Side-chain swaps in a minibinder against RecX

The target is the bacterial regulatory protein RecX.

Target sequence: MDEKQLYHYAIWLLGRREYAGAELTRKLKRKIAEKQETSPTEEHVLPRVMARLTDSQYLDDTRSIALFFQAGVRKLHGPVRIRQELRQKGFGGELIDAVFSAQETDWFEQAREAKMKKFGESSPADYKEKQKQMRYLMYRGFTSDQIYELY

Starting minibinder: MSVFGRIEKALDDVVAKVGRWAEREYKKAAGLPPPPADGVPTREQAIAMLQELDRRAQEALDAGEITARQAFYLKWKAKAMIEFVRGVNQ

This is the structural model for those sequences.
């Protein structure tokens, strides 16, 4: 797979959705390995393709982290889960900290919305139901403080 | 649905058609029987549809119906897809 073919594959991927740079790098490495190519392609061609994509602004980690952050918010995920999802995509900790600081999300209100959507306005019927609801909200990535405010 | 959401949906629909067109072109180049052509654009039609979406995003921006950030996102996705279409079997 030469530079033209790898670049062509990459712009197809990027035209369909956003990628973190590290995420796309992993995807392209898998594609190179699928073609049973040697490490010279990965060492020489892949960096040139990534540079072209960045220079053209088809890749921009500052842009993409903001979009992935907001996608997590729209899914009513809590801050613990969103941070984990961003790290799994390969964003660095400094950029993750920056997007959390720049995006003024009210996590207590977010937790309230997640609870309301899943369980409705009614108070839990008993202690067992309350614990089930709190475990669900922990799974959604809310902190203990955010969850305890709701009960 | 928002103006941004409508244009994004239309773009996703065109990208799906580009995918079907590209599959046909790759199979033809490989000497394999391509899937049926029903509803599949030509290369020129795919580019025209993507150029129209770029124009729709610009018009929505000029009208204040979407933000500059939203317009930039739609327009470069359309441009990336045009570059992809022009490069298939080239």
């Amino acid at each position: 797979m030469d530079e033209k073919q790898l670049y062509h594959y990459a712009i197809w991927l990027l035209g369909r959705r956003e990628y973190a740079g590290a995420e796309l790098t992993r995807k392209l490495k898998r594609k190179i390995a699928e073609k049973q190519e040697t490490s010279p392609t990965e060492e020489h061609v892949l960096p040139r393709v990534m540079a072209r994509l960045t220079d053209s602004q088809y890749l921009d980690d500052t842009r993409s982290i903001a979009l992935f952050f907001q996608a997590g918010v729209r899914k009513l995920h809590g801050p613990v889960r969103i941070r984990q999802e961003l790290r799994q995509k390969g964003f660095g900790g400094e950029l993750i900290d920056a997007v959390f600081s720049a995006q003024e999300t009210d996590w207590f209100e977010q937790a309230r919305e997640a609870k309301m959507k899943k369980f409705g306005e009614s108070s839990p019927a008993d202690y067992k139901e309350k614990q089930k609801q709190m475990r669900y909200l922990m799974y959604r990535g809310f902190t203990s403080d955010q969850i305890y405010e709701l009960y | 649905m928002s103006v941004f959401g409508r244009i994004e949906k239309a773009l996703d629909d065109v990208v799906a058609k580009v995918g079907r067109w590209a599959e046909r072109e790759y199979k033809k180049a490989a000497g394999l029987p391509p899937p049926p052509a029903d509803g599949v654009p030509t290369r020129e039609q795919a580019i025209a549809m993507l150029q129209e979406l770029d124009r729709r995003a610009q018009e929505a921006l000029d009208a204040g119906e979407i933000t500059a950030r939203q317009a930039f996102y739609l327009k470069w996705k359309a441009k990336a897809m045009i570059e992809f279409v022009r490069g298939v079997n080239q």

Every structure and every change in binding described here is a computer prediction, with nothing measured at the bench.

The first variant carries W76R, in the binder's third helix, and its predicted hold on the target is much tighter. The tryptophan lies against the target's E18, Y58 and R63. Arginine keeps the Y58 contact, forms a salt bridge with E18 and hydrogen bonds to the backbone of the target's L14, while the binder's K79 also settles against Y58. A flexible, polar side chain probably suits this charged patch better than a bulky ring, even with the like charge of R63 nearby. This variant becomes the current lead.

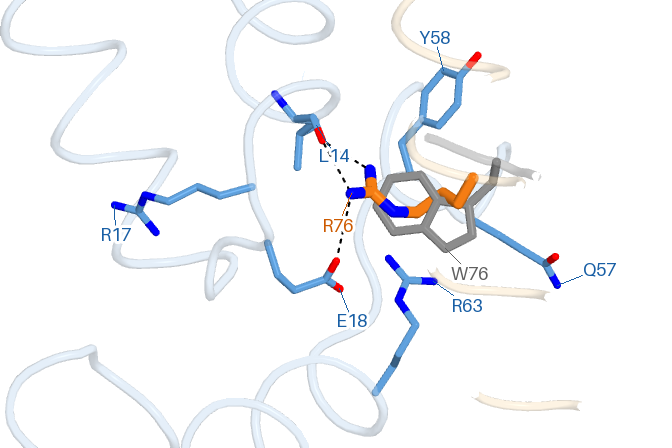
W76R, with the old side chain in gray, the new one in orange, and target residues L14, R17, E18, Q57, Y58 and R63 in blue. The close-ups each come from a single predicted structure, whose polar contacts are dashed; a bond that most other predictions lack is treated as absent in the text.

For predicted binding, the neighboring swap K77D is very harmful. The lysine rests on the target's G15 and R16, and with aspartate the model cannot place the binder reliably. An acid might look attractive beside an arginine, but this one may be too short to cover the same surface. The lead keeps K77.

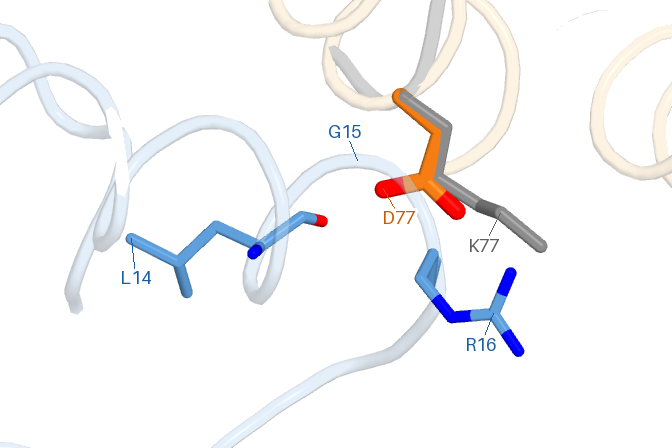
K77D laid onto the earlier design's pose, beside target residues L14, G15 and R16.

The A80W variant falls far behind the current lead in the predictions. Alanine tucks its methyl group against the target's Y58, whereas the tryptophan version has no convincing docked arrangement. The likely problem is space, since a double ring is hard to fit where the helix runs so close to the target.

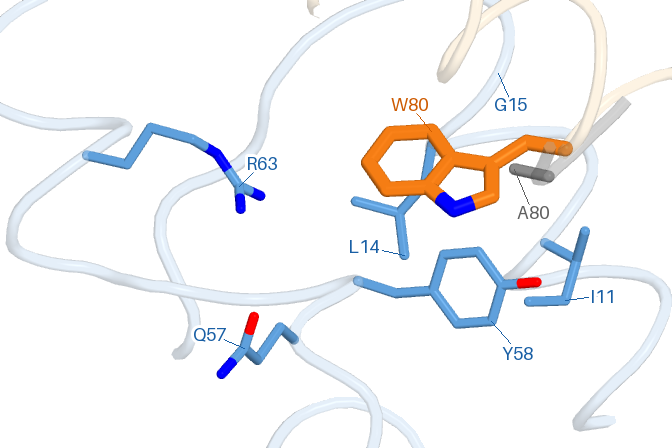
A80W among target residues I11, L14, G15, Q57, Y58 and R63.

By the model's reckoning, E83W makes a much weaker binder than the current lead. This third-helix glutamate hydrogen bonds to the target's Y7 and Y58 and leans on Y7 and I11. With tryptophan, the binder docks differently and the new ring meets the target's Y148. Tryptophan cannot accept hydrogen bonds as a carboxylate does, which may be why the original arrangement gives way.

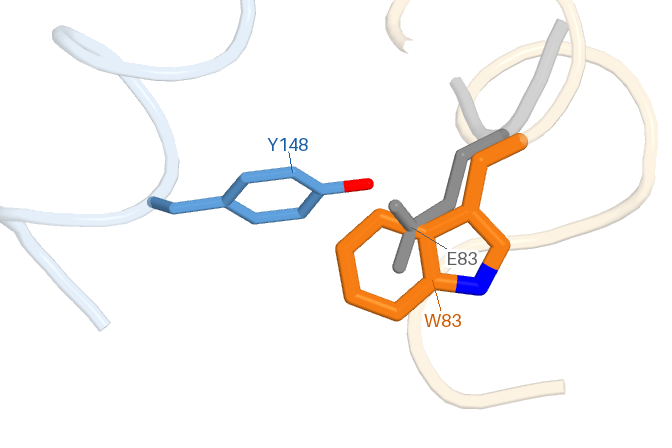
E83W near target residue Y148, with the old binder laid onto the new pose.

The model says F84W weakens the interface. Near the end of the third helix, phenylalanine nestles against the target's H8, I11 and W12, with a backbone hydrogen bond to H8. Tryptophan keeps all of this, and the binder's R76 gains contact with the target's L14, but V88 in the binder's tail comes away from H8. The larger ring may nudge the tail aside, though the contacts do not settle the cause.

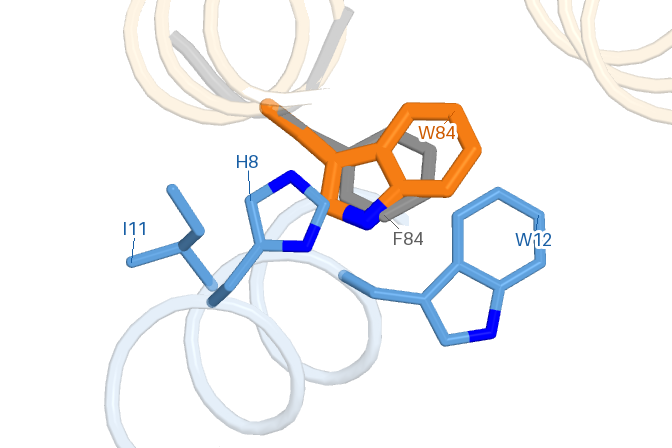
F84W against target residues H8, I11 and W12.

Swapping in E83M is expected to leave a far weaker binder. Methionine has roughly the reach of glutamate but lacks the oxygens that bond to the target's Y7 and Y58, and no trustworthy pose emerges. Since a slim hydrophobic side chain fares badly just as a bulky one does, the polar tip seems to be what matters. E83 stays.

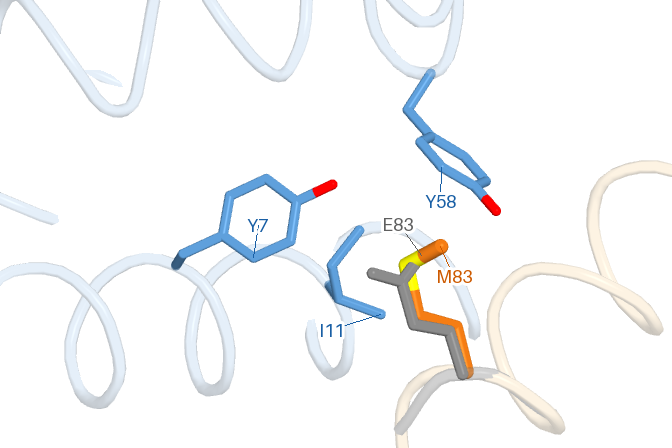
E83M with target residues Y7, I11 and Y58.

With F84Y, the computed grip on the target is neither appreciably tighter nor looser. Tyrosine covers the target's H8, I11 and W12 as phenylalanine does and preserves the backbone hydrogen bond. The site appears to tolerate the extra hydroxyl without making use of it, and the lead keeps F84.

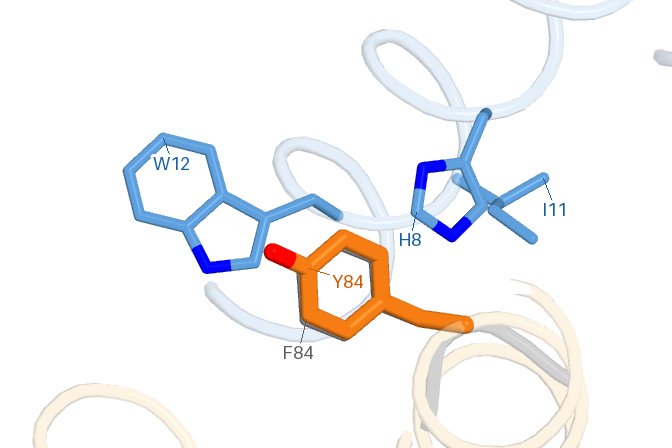
F84Y beside target residues H8, I11 and W12.

R69L, earlier in the third helix, is beneficial for predicted binding. The arginine has no lasting contact with the target, but leucine fits against the target's R63, A66 and L67. The binder's R76 and A80 also pick up contact with the target's L14. Alanine, leucine and the hydrocarbon stem of an arginine offer a greasy surface, so the gain plausibly comes from burying it. The current lead now carries W76R and R69L.

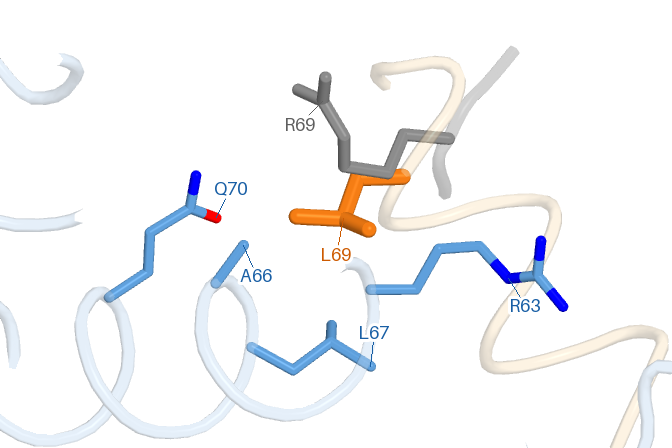
R69L with target residues R63, A66, L67 and Q70.

Set against that lead, Y26T comes out about level in the model. This first-helix tyrosine only grazes the target's H8, and threonine makes no consistent contact at all. There seems to be little to lose here, and the swap is not carried forward.

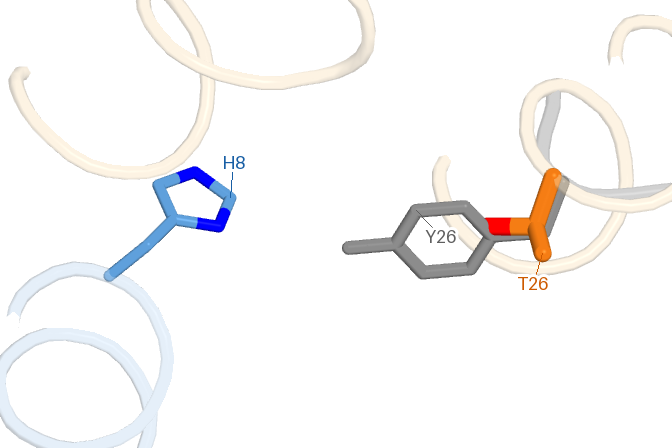
Y26T and target residue H8.

The K77H variant is, by the model's estimate, a weaker binder than the current lead. Where lysine lies along the target's G15 and R16, histidine touches G15, R17 and E18 and hydrogen bonds to the backbone of L14, R17 and E18. That looks generous, but the R16 contact disappears and the binder's A80 parts from the target's L14. The shorter, stiffer side chain may make its bonds at the expense of the surrounding fit.

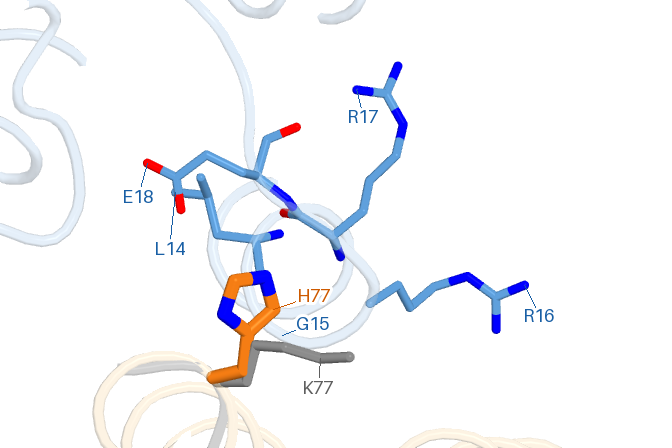
K77H alongside target residues L14 through E18.

K77Y also weakens the modelled interface. The binder shifts to a different pose, with tyrosine against the target's R83 and R87 instead of G15 and R16. Taken with histidine, this suggests that rings are a poor match for the surface lysine covers. The lead is unchanged.

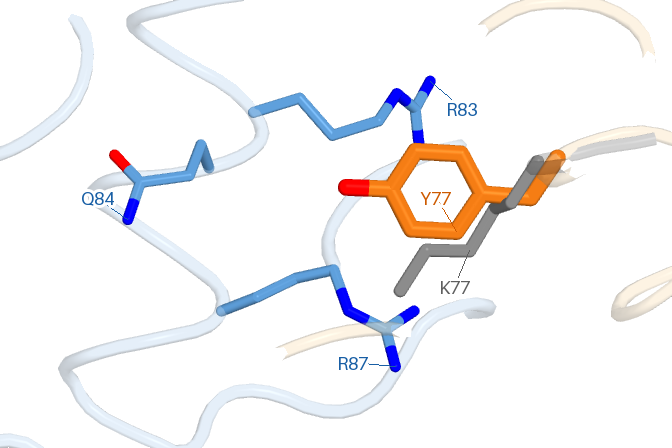
K77Y near target residues R83, Q84 and R87, with the old binder laid onto the new pose.

Putting in R76Q is predicted to leave an about equally good binder. Arginine bridges to the target's E18, bonds to the backbone of L14 and R17, and rests on L14 and Y58. Glutamine instead bonds to the backbone of the target's S56 and Q57 and lies against Q57 and R63. The binder's F72 gains contact with Q57, while its K79 loses Y58 and its A80 loses L14. One polar network apparently stands in for another, so a positive charge does not look essential here. The lead retains R76.

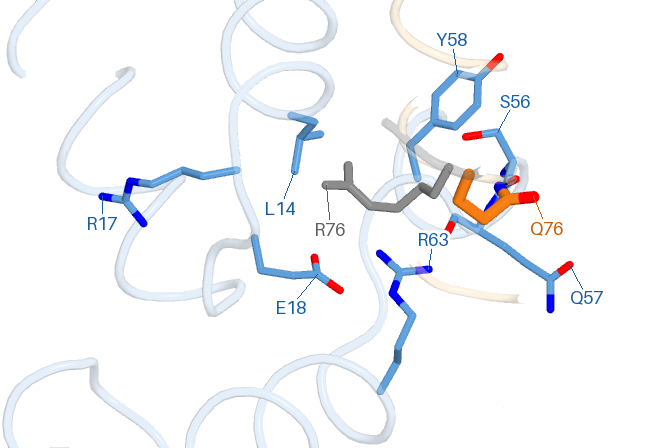
R76Q among target residues L14, R17, E18, S56, Q57, Y58 and R63.

F84Y returns, now on the lead containing L69, and the predicted hold is again about the same. Either ring sits on the target's H8, I11 and W12 with the backbone hydrogen bond intact. The binder's A80 slips off the target's L14 at no clear cost, so that loss alone is unlikely to explain the K77H result. Phenylalanine stays.

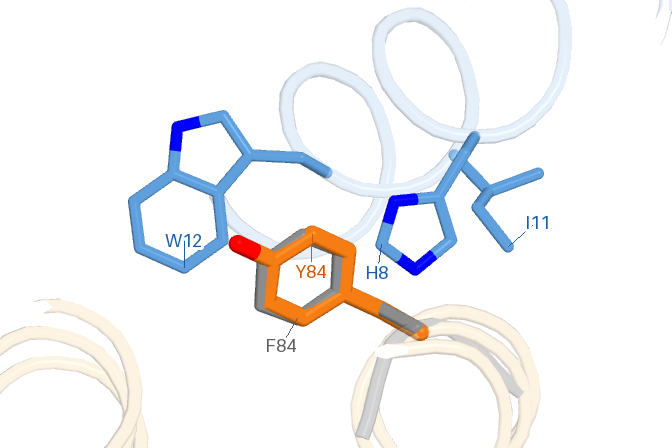
F84Y shown with target residues H8, I11 and W12.

For computed binding, F72G is of little consequence. Removing this third-helix ring ends its contact with the target's R63, which the binder's R76 now leans on. R76 in turn gives up its salt bridge to the target's E18 and both its hydrogen bond and packing with L14. The contacts do not fully explain why this costs so little, but the salt bridge again looks dispensable. The swap is not kept.

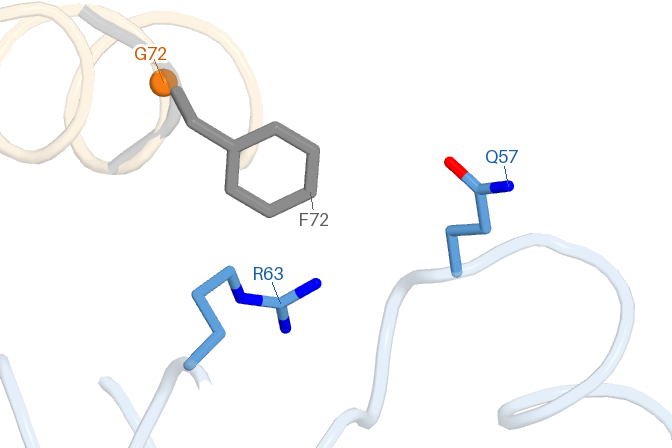
F72G next to target residues Q57 and R63.

The K77R variant outperforms the current lead in the predictions. Arginine lies on the target's G15 and R16 as lysine does, and adds hydrogen bonds to the backbone of both. Its long stem probably preserves the fit that aspartate, histidine and tyrosine lose, while its guanidinium tip is well shaped to donate to backbone carbonyls. This swap is kept.

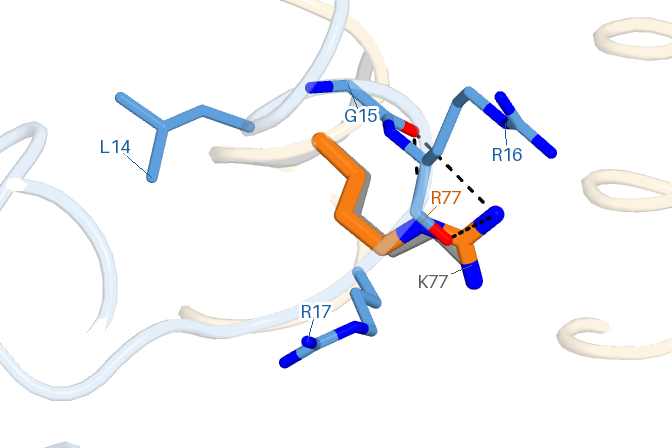
K77R with target residues L14, G15, R16 and R17.

The best design overall combines R69L, W76R and K77R. It is predicted to bind far better than the starting minibinder, and its interface is modelled with confidence.

Final sequence: MSVFGRIEKALDDVVAKVGRWAEREYKKAAGLPPPPADGVPTREQAIAMLQELDRRAQEALDAGEITALQAFYLKRRAKAMIEFVRGVNQ

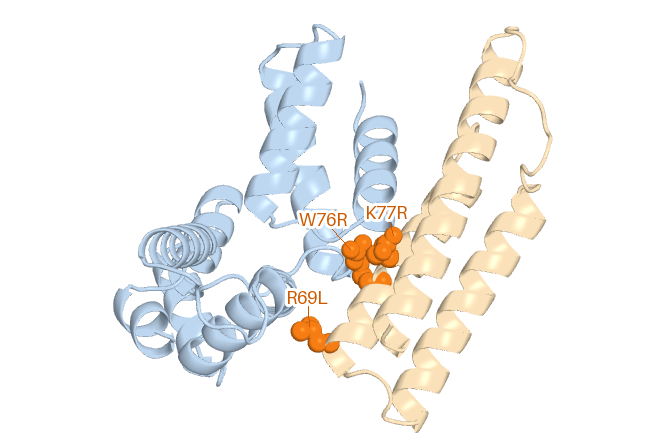
The whole final complex, with the target in pale blue, the binder in pale orange and the side chains changed by R69L, W76R and K77R as orange spheres.

The predictions favor a binder that meets RecX mainly through its third helix, with hydrophobic contacts on either side of a polar middle. On one side, they prefer leucine at binder position 69, against the target's R63, A66 and L67. On the other, they prefer phenylalanine or tyrosine at 84, against the target's H8, I11 and W12. Between these, position 76 does well with a flexible hydrogen bond donor, arginine or glutamine, and 77 does best with arginine reaching the target's backbone at G15 and R16. They also favor a small alanine at 80 and a glutamate at 83 that bonds to the target's Y7 and Y58.

The binder's Y26 and F72 can each be trimmed with little predicted effect. What the model disfavors is tryptophan at 76, 80, 83 or 84, a hydrophobic replacement for E83, and aspartate or an aromatic ring at 77.